Designing a nanobody against L-rhamnose mutarotase

A tryptophan on a strand of the target marks this site, where the nanobody's long CDR3 loop lies among helices, strands and loops. The target is L-rhamnose mutarotase from an Acidobacteriota bacterium. Every structure and binding effect described here is a computational prediction, not a measurement.

Target sequence: MSKTYNIKRFGNVIELKADKLEEYKALHSDSHPGVRHLLTKHNIKNYSIFLHQFDDGKYFLFSYFEYVGLDFDRDMEQLKTDPENQRWWELTDPCQIPLKNRQPDEQWSQMEEVYHND

Starting nanobody: QVQLQESGGGLVQAGGSLRLSCAASGTTLSDFATGWYRQAPGKEREFVATIDSAGNTNYADSVKGRFTISRDNAKNTVYLQMNSLKPEDTAVYYCAVLLPGELGIPSVVRYWGQGTQVTVSS

A model of the two together, with the target as the first chain:
Amino acid sequence: MSKTYNIKRFGNVIELKADKLEEYKALHSDSHPGVRHLLTKHNIKNYSIFLHQFDDGKYFLFSYFEYVGLDFDRDMEQLKTDPENQRWWELTDPCQIPLKNRQPDEQWSQMEEVYHND
Amino acid sequence: QVQLQESGGGLVQAGGSLRLSCAASGTTLSDFATGWYRQAPGKEREFVATIDSAGNTNYADSVKGRFTISRDNAKNTVYLQMNSLKPEDTAVYYCAVLLPGELGIPSVVRYWGQGTQVTVSS
């Protein structure tokens, strides 16, 4: 019997430090496993991070992921308190420049979903 | 090893001022979000103020207009200037390094300081 999941979609944006471009790419390369198993464990799927350089020369990261679990708040609390994930964020946070319009306790700015097609 | 050492606490009369300092070693504070939290006896630790790596600041409603967070990158030190102190500001104040992370979810505290006592007498 198949079950229909209630998929939640998330898009986020942040600026990348220009002098951390190669470091950030290396951290997320396919040969570097990072915390991919923790993302899967906590019901995060289709996690992509896109890099774009704008006309002023600044680099921005745009992320997308889907949550397919039953309790988002519990999964996120377990992930953010996991020591392995904390060590991972200790490597990635220094590469980023928070935008002014982010939520006060977050680093990446959440984007509004304005279109979805299955 | 990351160490956070608070200083500047003490006893002060209501209406007075104190400046707390948090000196860090083993990490570069300007790479992360840093904050101040406080815990009164019998209460849970509560948020006071944060400064992110870009210099943006946020404050708890109870301290807005009275407290100011700042950072001196050359000294690897974050400060909390506390003005117009009230007896309800009495607490142990903790410096914290936060990890906001990549997922657009609330930050987690990675490192805590040892705390400094602030006592505001009426």
């Amino acid at each position: 019997m198949s079950k229909t999941y209630n998929i939640k979609r998330f898009g986020n944006v942040i600026e990348l430090k220009a002098d951390k471009l190669e470091e950030y790419k290396a951290l997320h390369s396919d040969s570097h496993p990072g915390v991919r198993h923790l993302l899967t464990k906590h019901n995060i799927k289709n996690y992509s991070i896109f890099l774009h350089q704008f006309d002023d020369g600044k680099y921005f990261l745009f992320s997308y992921f889907e949550y397919v679990g039953l309790d988002f708040d519990r999964d996120m609390e377990q992930l953010k308190t996991d020591p392995e994930n904390q060590r991972w964020w200790e490597l990635t946070d220094p590469c980023q420049i928070p935008l002014k319009n982010r939520q006060p306790d977050e680093q990446w700015s959440q984007m509004e979903e304005v279109y979805h097609n299955d | 090893q990351v160490q956070l050492q608070e200083s500047g606490g003490g006893l002060v009369q209501a209406g007075g001022s104190l400046r707390l300092s948090c000196a860090a070693s083993g990490t570069t504070l300007s790479d992360f979000a840093t904050g101040w939290y406080r815990q009164a006896p019998g209460k849970e630790r509560e948020f006071v103020a944060t400064i992110d790596s870009a210099g943006n600041t946020n404050y708890a409603d109870s301290v807005k207009g009275r407290f100011t967070i700042s950072r001196d990158n050359a000294k690897n030190t974050v400060y909390l200037q506390m003005n117009s102190l009230k007896p309800e500001d009495t607490a142990v104040y903790y410096c914290a390094v936060l990890l906001p992370g990549e997922l657009g979810i609330p930050s987690v505290v990675r490192y805590w300081g040892q705390g400094t006592q602030v006592t505001v007498s009426s």

Numbering runs sequentially along each chain and follows no antibody scheme. All replacements are in the binder. Each mutant is made from, and compared with, the parent sequence, meaning the best design so far.

1. Does Leu99Thr + Ile105Trp + Val108Gln improve predicted recognition of the target? Result: No, it worsens greatly. In the parent's CDR3, Leu99 rests on target Gln86, Trp89 and Glu90, Ile105 on target Met76 and Lys80, and Val108 on that same lysine. The mutant cannot be placed reliably. Added polarity and bulk may spoil the fit against these helical residues, but no single replacement can be blamed.

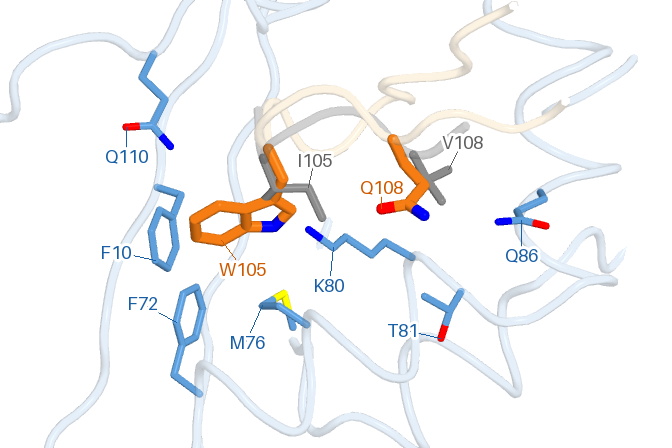
Ile105Trp and Val108Gln (old side chains gray, new ones orange) near target Met76, Lys80 and Gln86 (blue). In every panel, a dashed line is a polar contact in that particular model; the discussion ignores those that don't recur across predictions.

2. For Ser53Pro + Ile105Val + Tyr111Val, in which direction does predicted binding move? Result: Steeply downward. The parent's Ser53, in CDR2, only grazes the target, while Ile105 lies against target Met76 and Lys80 and Tyr111 hydrogen-bonds to target Glu90. Valine cannot supply that bond, although without a dependable model of the mutant the cause stays open.

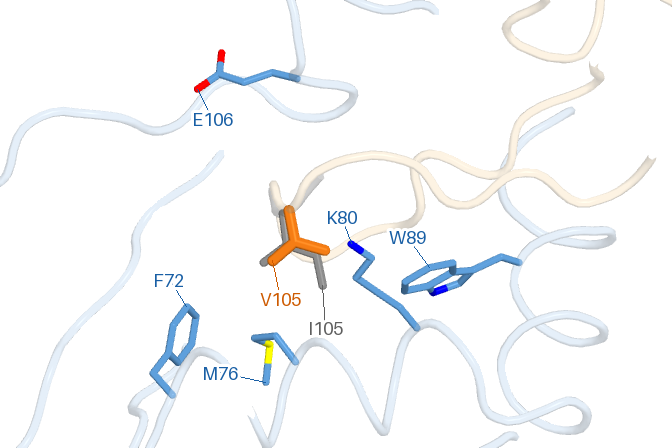
Ile105Val beside target Phe72, Met76 and Lys80.

3. If we make Asn56Arg + Leu99Met + Gly104Met, do we lose predicted affinity? Result: Yes, it falls sharply. Beforehand, binder Asn56 touches target Lys100, binder Leu99 sits against target Trp89, and the backbone of binder Gly104 hydrogen-bonds to target Gln110. Afterward, no convincing arrangement emerges. A long side chain in place of glycine may crowd CDR3, though either other replacement could contribute.

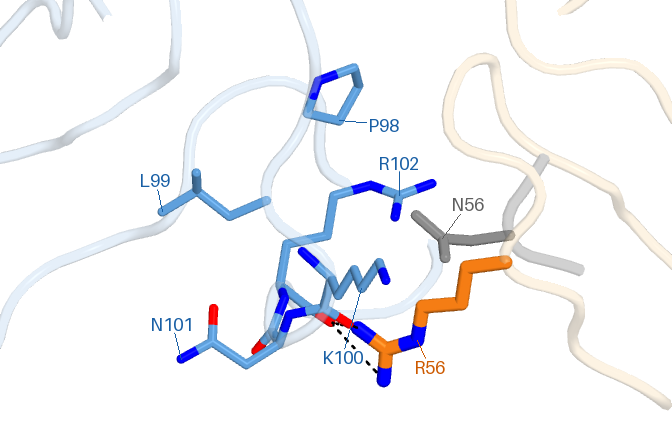
Asn56Arg beside the target loop from Pro98 to Arg102.

4. Does Asn56Gly confer improved recognition in the model? Result: No, predicted recognition worsens. Without its side chain, this CDR2 position gives up its contact with target Lys100 and merely brushes target Arg102. Binder Val108 also leaves target Lys80. The lost packing, with little in return, probably accounts for the decline.

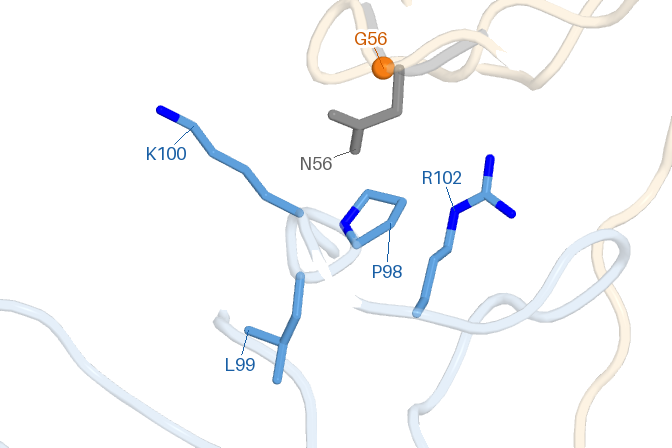
Asn56Gly with target Lys100 and Arg102.

5. Which way does predicted binding shift with Asn56Asp + Asn58Met + Glu102His? Result: Downward; it deteriorates. The parent's Glu102, in CDR3, hydrogen-bonds to target Tyr24, His28 and Trp88. Histidine instead bonds to target Asp93 and leans on Trp89 and Gln107, which suggests a repositioned loop. Binder positions 56 and 58 also lose their hold on target Lys100 and Pro104, so the cost may be shared.

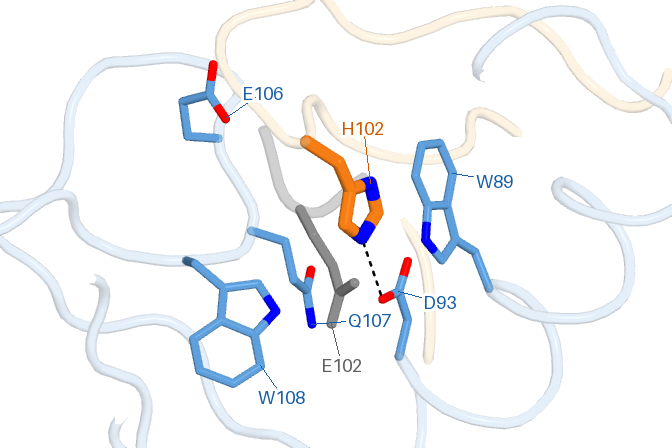
Glu102His with target Trp89, Asp93 and Gln107.

6. If we make Pro106Arg, do we lose predicted affinity? Result: No, it stays about level, and the parent sequence is retained. Proline and arginine both rest against target Asp105 from this CDR3 position. Opposite charges could pair here, but the model shows no salt bridge, which may be why arginine adds nothing.

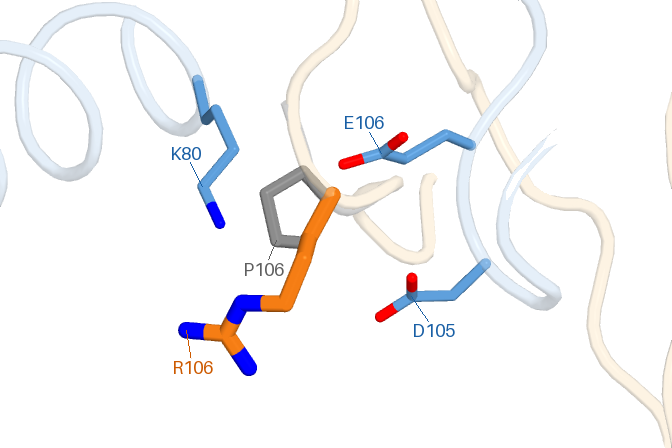
Pro106Arg near target Lys80, Asp105 and Glu106.

7. Does Ile105Tyr improve predicted recognition? Result: No, it is essentially unaffected, and isoleucine stays. Tyrosine keeps the contact with target Met76 but drops Lys80, while binder Leu103 picks up target Leu79. This helical patch seems to accommodate a ring by trading one contact for another.

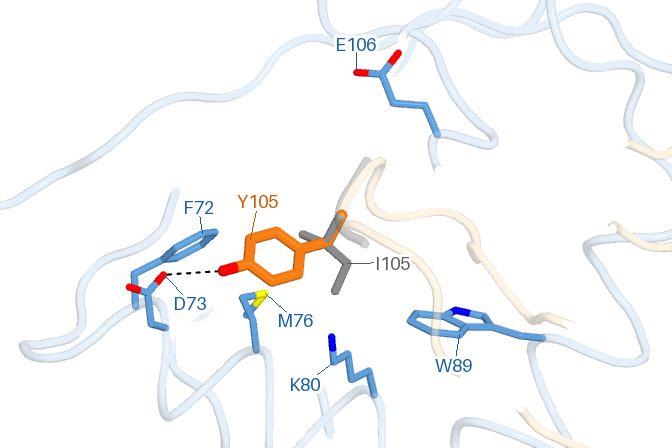
Ile105Tyr beside target Phe72, Met76 and Lys80.

8. For Asn58Asp, what is the direction of any change in predicted binding? Result: Upward; it improves, and this mutant becomes the parent sequence. Aspartate, similar in size to asparagine, preserves the CDR2 contact with target Pro104 and adds a salt bridge to target Arg102, already a partner of binder Asp52. The new charge pairing probably outweighs the packing lost between binder Asn56 and target Lys100.

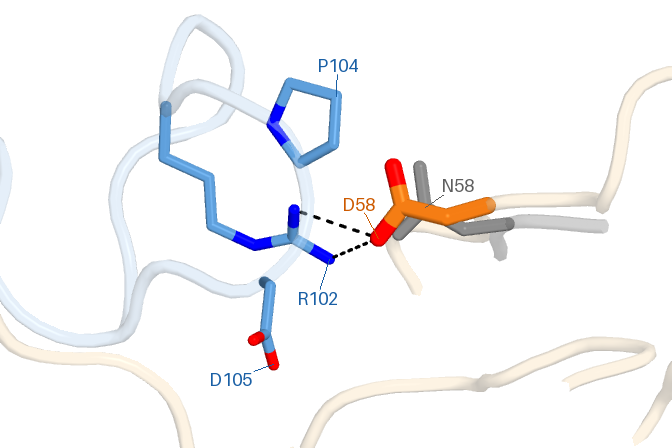
Asn58Asp with target Arg102 and Pro104.

9. If we make Asn56Tyr + Leu99Thr + Gly101Leu, do we lose predicted affinity? Result: Yes, a great deal. In the parent sequence, Asn56 now hydrogen-bonds to the backbone of the target's Leu99. The binder's own Leu99 lies on target Trp89, and its Gly101 backbone bonds to target Asp93. The mutant has no trustworthy placement. Reduced nonpolar surface at 99 and crowding at 101 are both plausible causes.

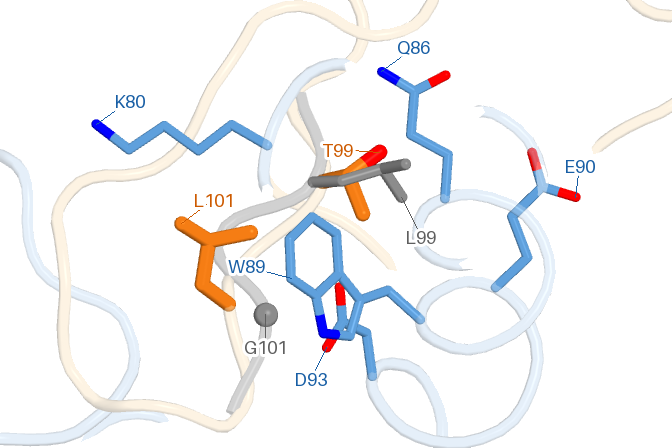
Gly101Leu and Leu99Thr near target Trp89, Glu90 and Asp93.

10. Does Asn56Ser confer better predicted recognition? Result: No, it is much the same, and serine is not carried forward. The shorter side chain loses the bond to the backbone of target Leu99 and only skims Lys100 and Arg102. Binder Ile105 also parts from target Trp89. Neither lost contact appears essential.

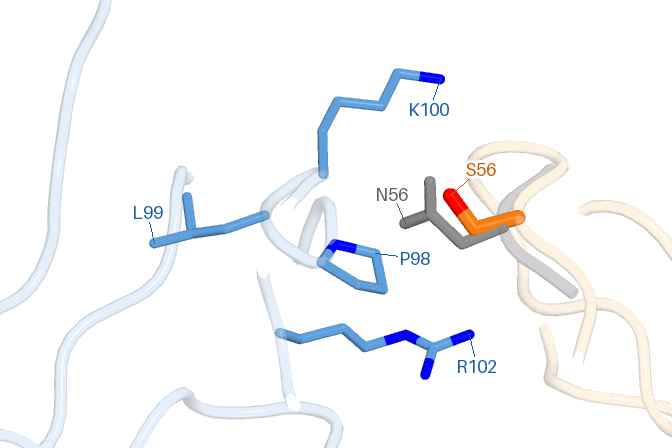
Asn56Ser beside target Leu99, Lys100 and Arg102.

11. For Asn56Gly, now alongside Asp58, which way does predicted binding go? Result: There is no directional change, so the parent sequence stands. A bond from the glycine backbone to target Arg102 replaces asparagine's bond to target Leu99. Binder Asp52 loses its packing against that arginine, and binder Ser107 a hydrogen bond to target Asp105. The same replacement is harmful in mutant 4, so Asp58 may secure CDR2 enough to make the side chain at 56 dispensable.

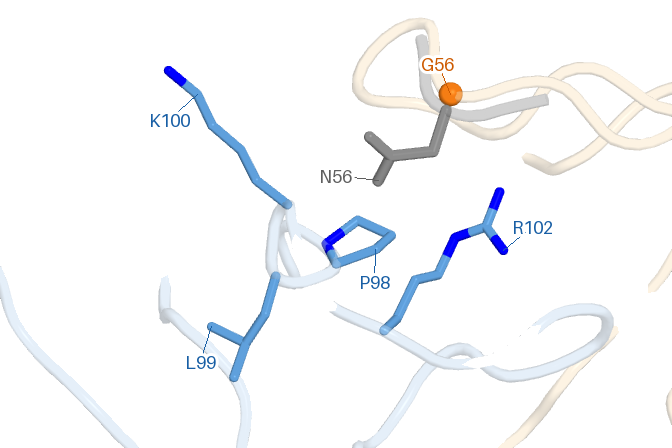
Asn56Gly with target Pro98, Leu99 and Arg102.

12. If we make Ser53Met + Leu99Ala + Arg110Tyr, does predicted affinity suffer? Result: Yes, severely. Alanine removes most of the side chain that meets target Gln86, Trp89 and Glu90, and tyrosine cannot reproduce the salt bridge from binder Arg110 to target Glu90. Methionine adds bulk where serine hardly reaches the target. Any of these may matter, since the modelled complex is too uncertain to show new contacts.

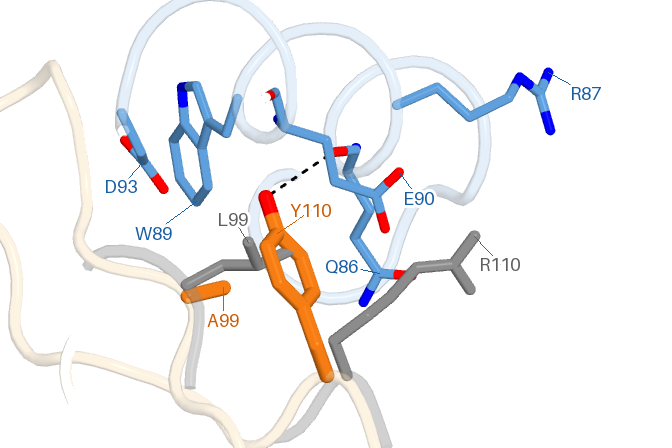
Arg110Tyr and Leu99Ala near target Gln86, Trp89 and Glu90.

13. Does Glu102Val improve predicted recognition of the target? Result: No, it worsens. Glutamate hydrogen-bonds to target Tyr24, His28 and Trp88 and lies against Thr92 and Trp108, the strand tryptophan. Valine touches only target Trp89, and neighbouring binder Gly101 loses its bond to target Asp93. Though rich in aromatic rings, this pocket offers hydrogen-bond donors, so it likely suits a carboxylate better than a hydrocarbon.

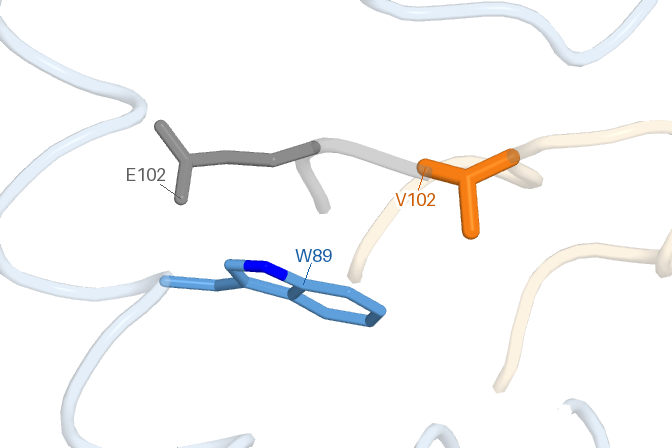
Glu102Val with target Trp89.

14. For Gly101Lys, in which direction does predicted binding change? Result: Downward; it deteriorates. The backbone at this CDR3 position switches partners from target Asp93 to target Asp105, and binder Glu102 loses its bonds to target Tyr24 and His28. Glycine's small size and flexibility probably allow the loop shape that seats the glutamate.

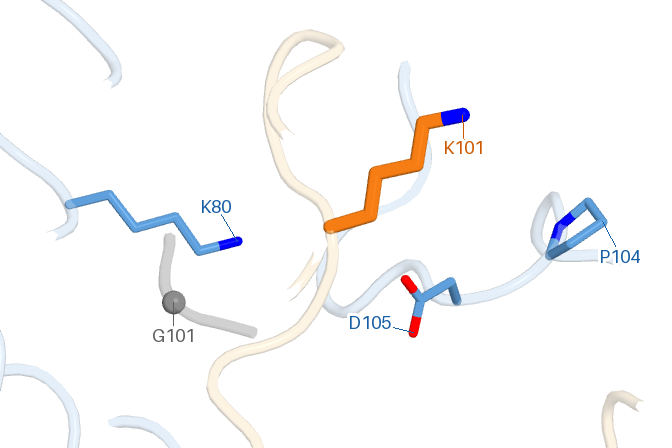
Gly101Lys near target Lys80, Pro104 and Asp105.

15. If we make Asp31Ile + Asn56Asp + Tyr111Arg, do we lose predicted affinity? Result: Yes, it drops steeply. The parent's Asp31, in CDR1, forms a salt bridge with target Lys17, which isoleucine cannot do. The other replacements alter the residues that bond to target Leu99 and Glu90. The mutant's position is unresolved, so the missing charge pair is only one candidate explanation.

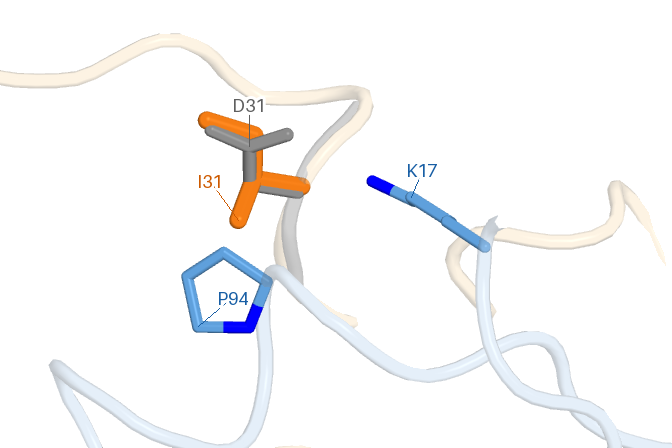
Asp31Ile with target Lys17 and Pro94.

16. Does Ala54Gly + Asn56Gly + Pro100Ser improve predicted recognition? Result: Yes, greatly, and all three replacements enter the parent sequence. In CDR3, Ser100 keeps proline's contact with target Gln107, adds a hydrogen bond to it, and bonds through its backbone to target Asp93. Unlike proline, serine has a hydroxyl and a backbone NH to offer. In CDR2, Gly54 eases off target Pro98, the Gly56 backbone bonds to target Arg102, and Ser53 gains a bond to the backbone of target Gln96. These polar gains seem to outweigh some lost packing on target Trp89 and Glu90. Asn56Gly alone is neutral in mutant 11, but the other two are not isolated, so credit goes to the combination.

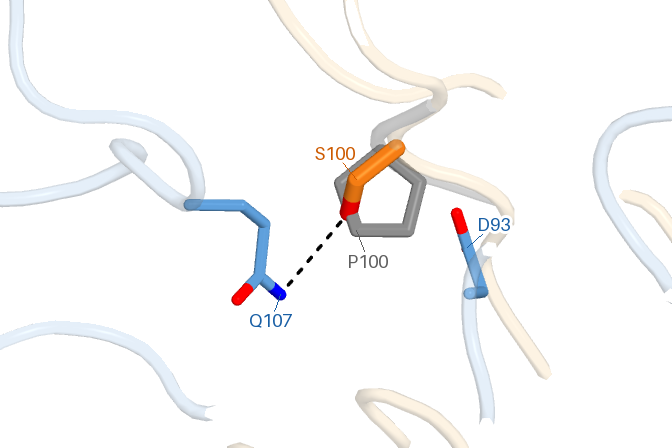
Pro100Ser with target Asp93 and Gln107.

17. Which way does predicted binding move with Gly104Ala + Pro106Ile + Arg110Thr? Result: Sharply downward. Alanine reaches target Trp108, and isoleucine exchanges proline's backbone bond to target Lys80 for packing on Met76, Lys80 and Trp89. However, binder Ile105 loses its contacts with that methionine and lysine, and threonine forfeits the salt bridge to target Glu90. The new packing appears to come at the expense of established contacts.

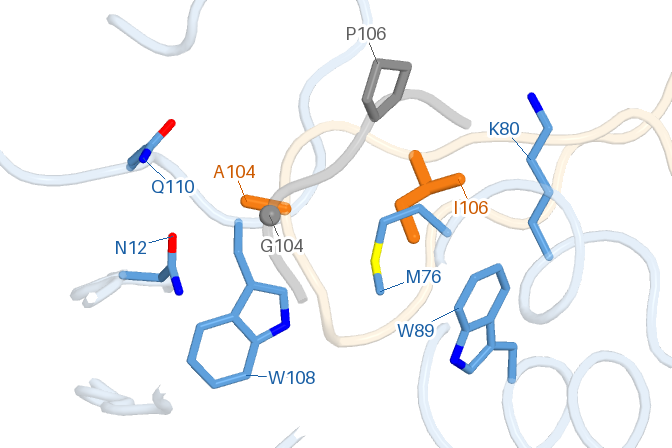
Pro106Ile and Gly104Ala among target Met76, Lys80, Trp89 and Trp108.

18. If we make Thr57Trp + Glu102Leu + Arg110His, do we lose predicted affinity? Result: Yes, by a wide margin. Leucine touches target Tyr47 and Trp108 but lacks glutamate's bonds, which in this parent go to target Tyr24, His28 and Gln96. Histidine offers target Glu90 a hydrogen bond in place of a salt bridge, while position 57 only grazes target Arg102 with either side chain. The CDR3 changes are the likelier causes, though neither is isolated.

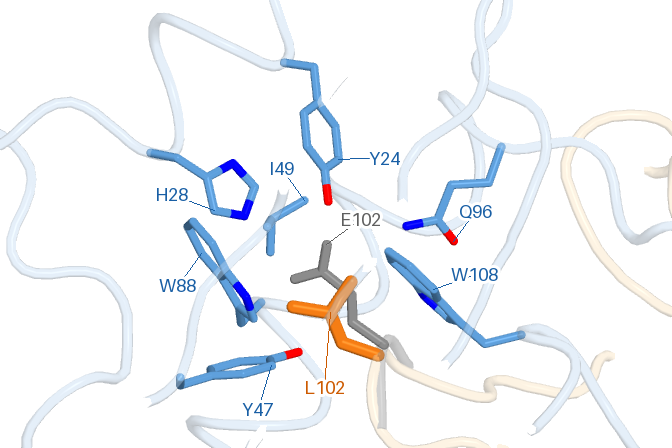
Glu102Leu among target Tyr24, His28, Tyr47 and Trp108.

19. Does Ala33His + Gly101Lys + Glu102Tyr confer improved recognition in the model? Result: No, predicted recognition is far poorer. His33, in CDR1, and Lys101 engage target Asp105 and Gln107, while Tyr102 bonds to target Tyr47 and rests on Phe65. Gone are glycine's bonds to target Asp93 and Trp108, glutamate's to target Tyr24, His28 and Gln96, and binder Leu103's packing on target Ile44 and Tyr47. The fresh contacts apparently cannot compensate for an unseated CDR3.

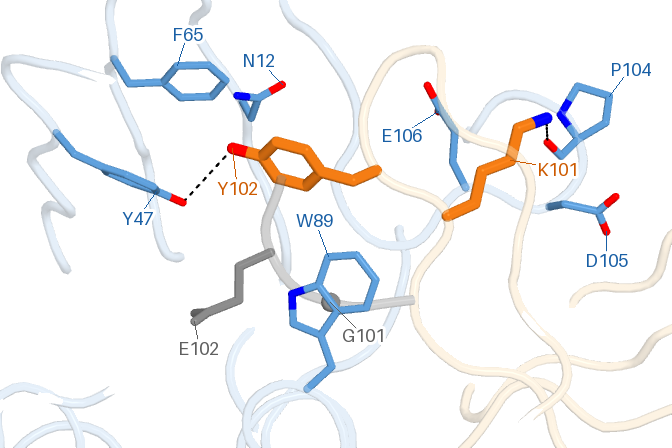
Glu102Tyr and Gly101Lys near target Tyr47, Phe65 and Asp105.

The best design overall is mutant 16, which carries Ala54Gly + Asn56Gly + Asn58Asp + Pro100Ser and is predicted to bind far better than the starting nanobody.

Final sequence: QVQLQESGGGLVQAGGSLRLSCAASGTTLSDFATGWYRQAPGKEREFVATIDSGGGTDYADSVKGRFTISRDNAKNTVYLQMNSLKPEDTAVYYCAVLLSGELGIPSVVRYWGQGTQVTVSS

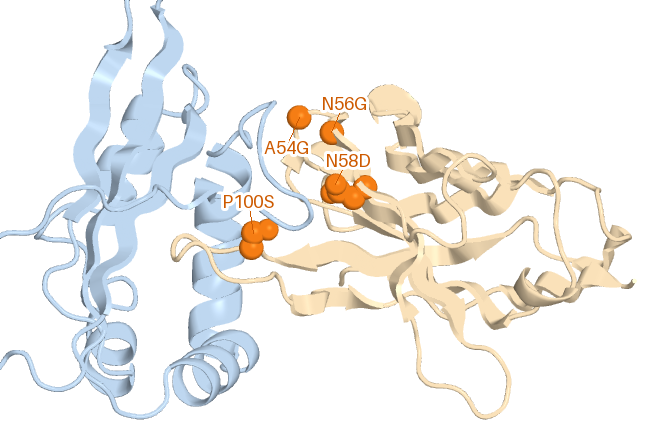
The final complex, with the target pale blue, the binder pale orange, and side chains that differ from the start as orange spheres.

What does this target want from a binder? The predictions favor a CDR3 with glycine at 101 and glutamate at 102, whose carboxylate meets target Tyr24, His28 and Gln96. Single replacements support both choices. In CDR2 they favor aspartate at 58, joining Asp52 at target Arg102, and they reward serine at 100 together with glycines at 54 and 56.

Around this core, the favored design places nonpolar side chains at 99, 103 and 105, against target Trp89, Phe65 and Met76 respectively. It also pairs binder Asp31 with target Lys17, and binder Arg110 and Tyr111 with target Glu90. The case for these is less direct, resting mainly on modelled contacts and combined replacements. There is some latitude, as tyrosine at 105, arginine at 106 and, with Asp58 present, serine at 56 are each neutral where tried. The predictions argue against bulk at 101, a nonpolar residue at 102, and combinations that disturb binder Leu99, Gly104, Arg110 or Tyr111.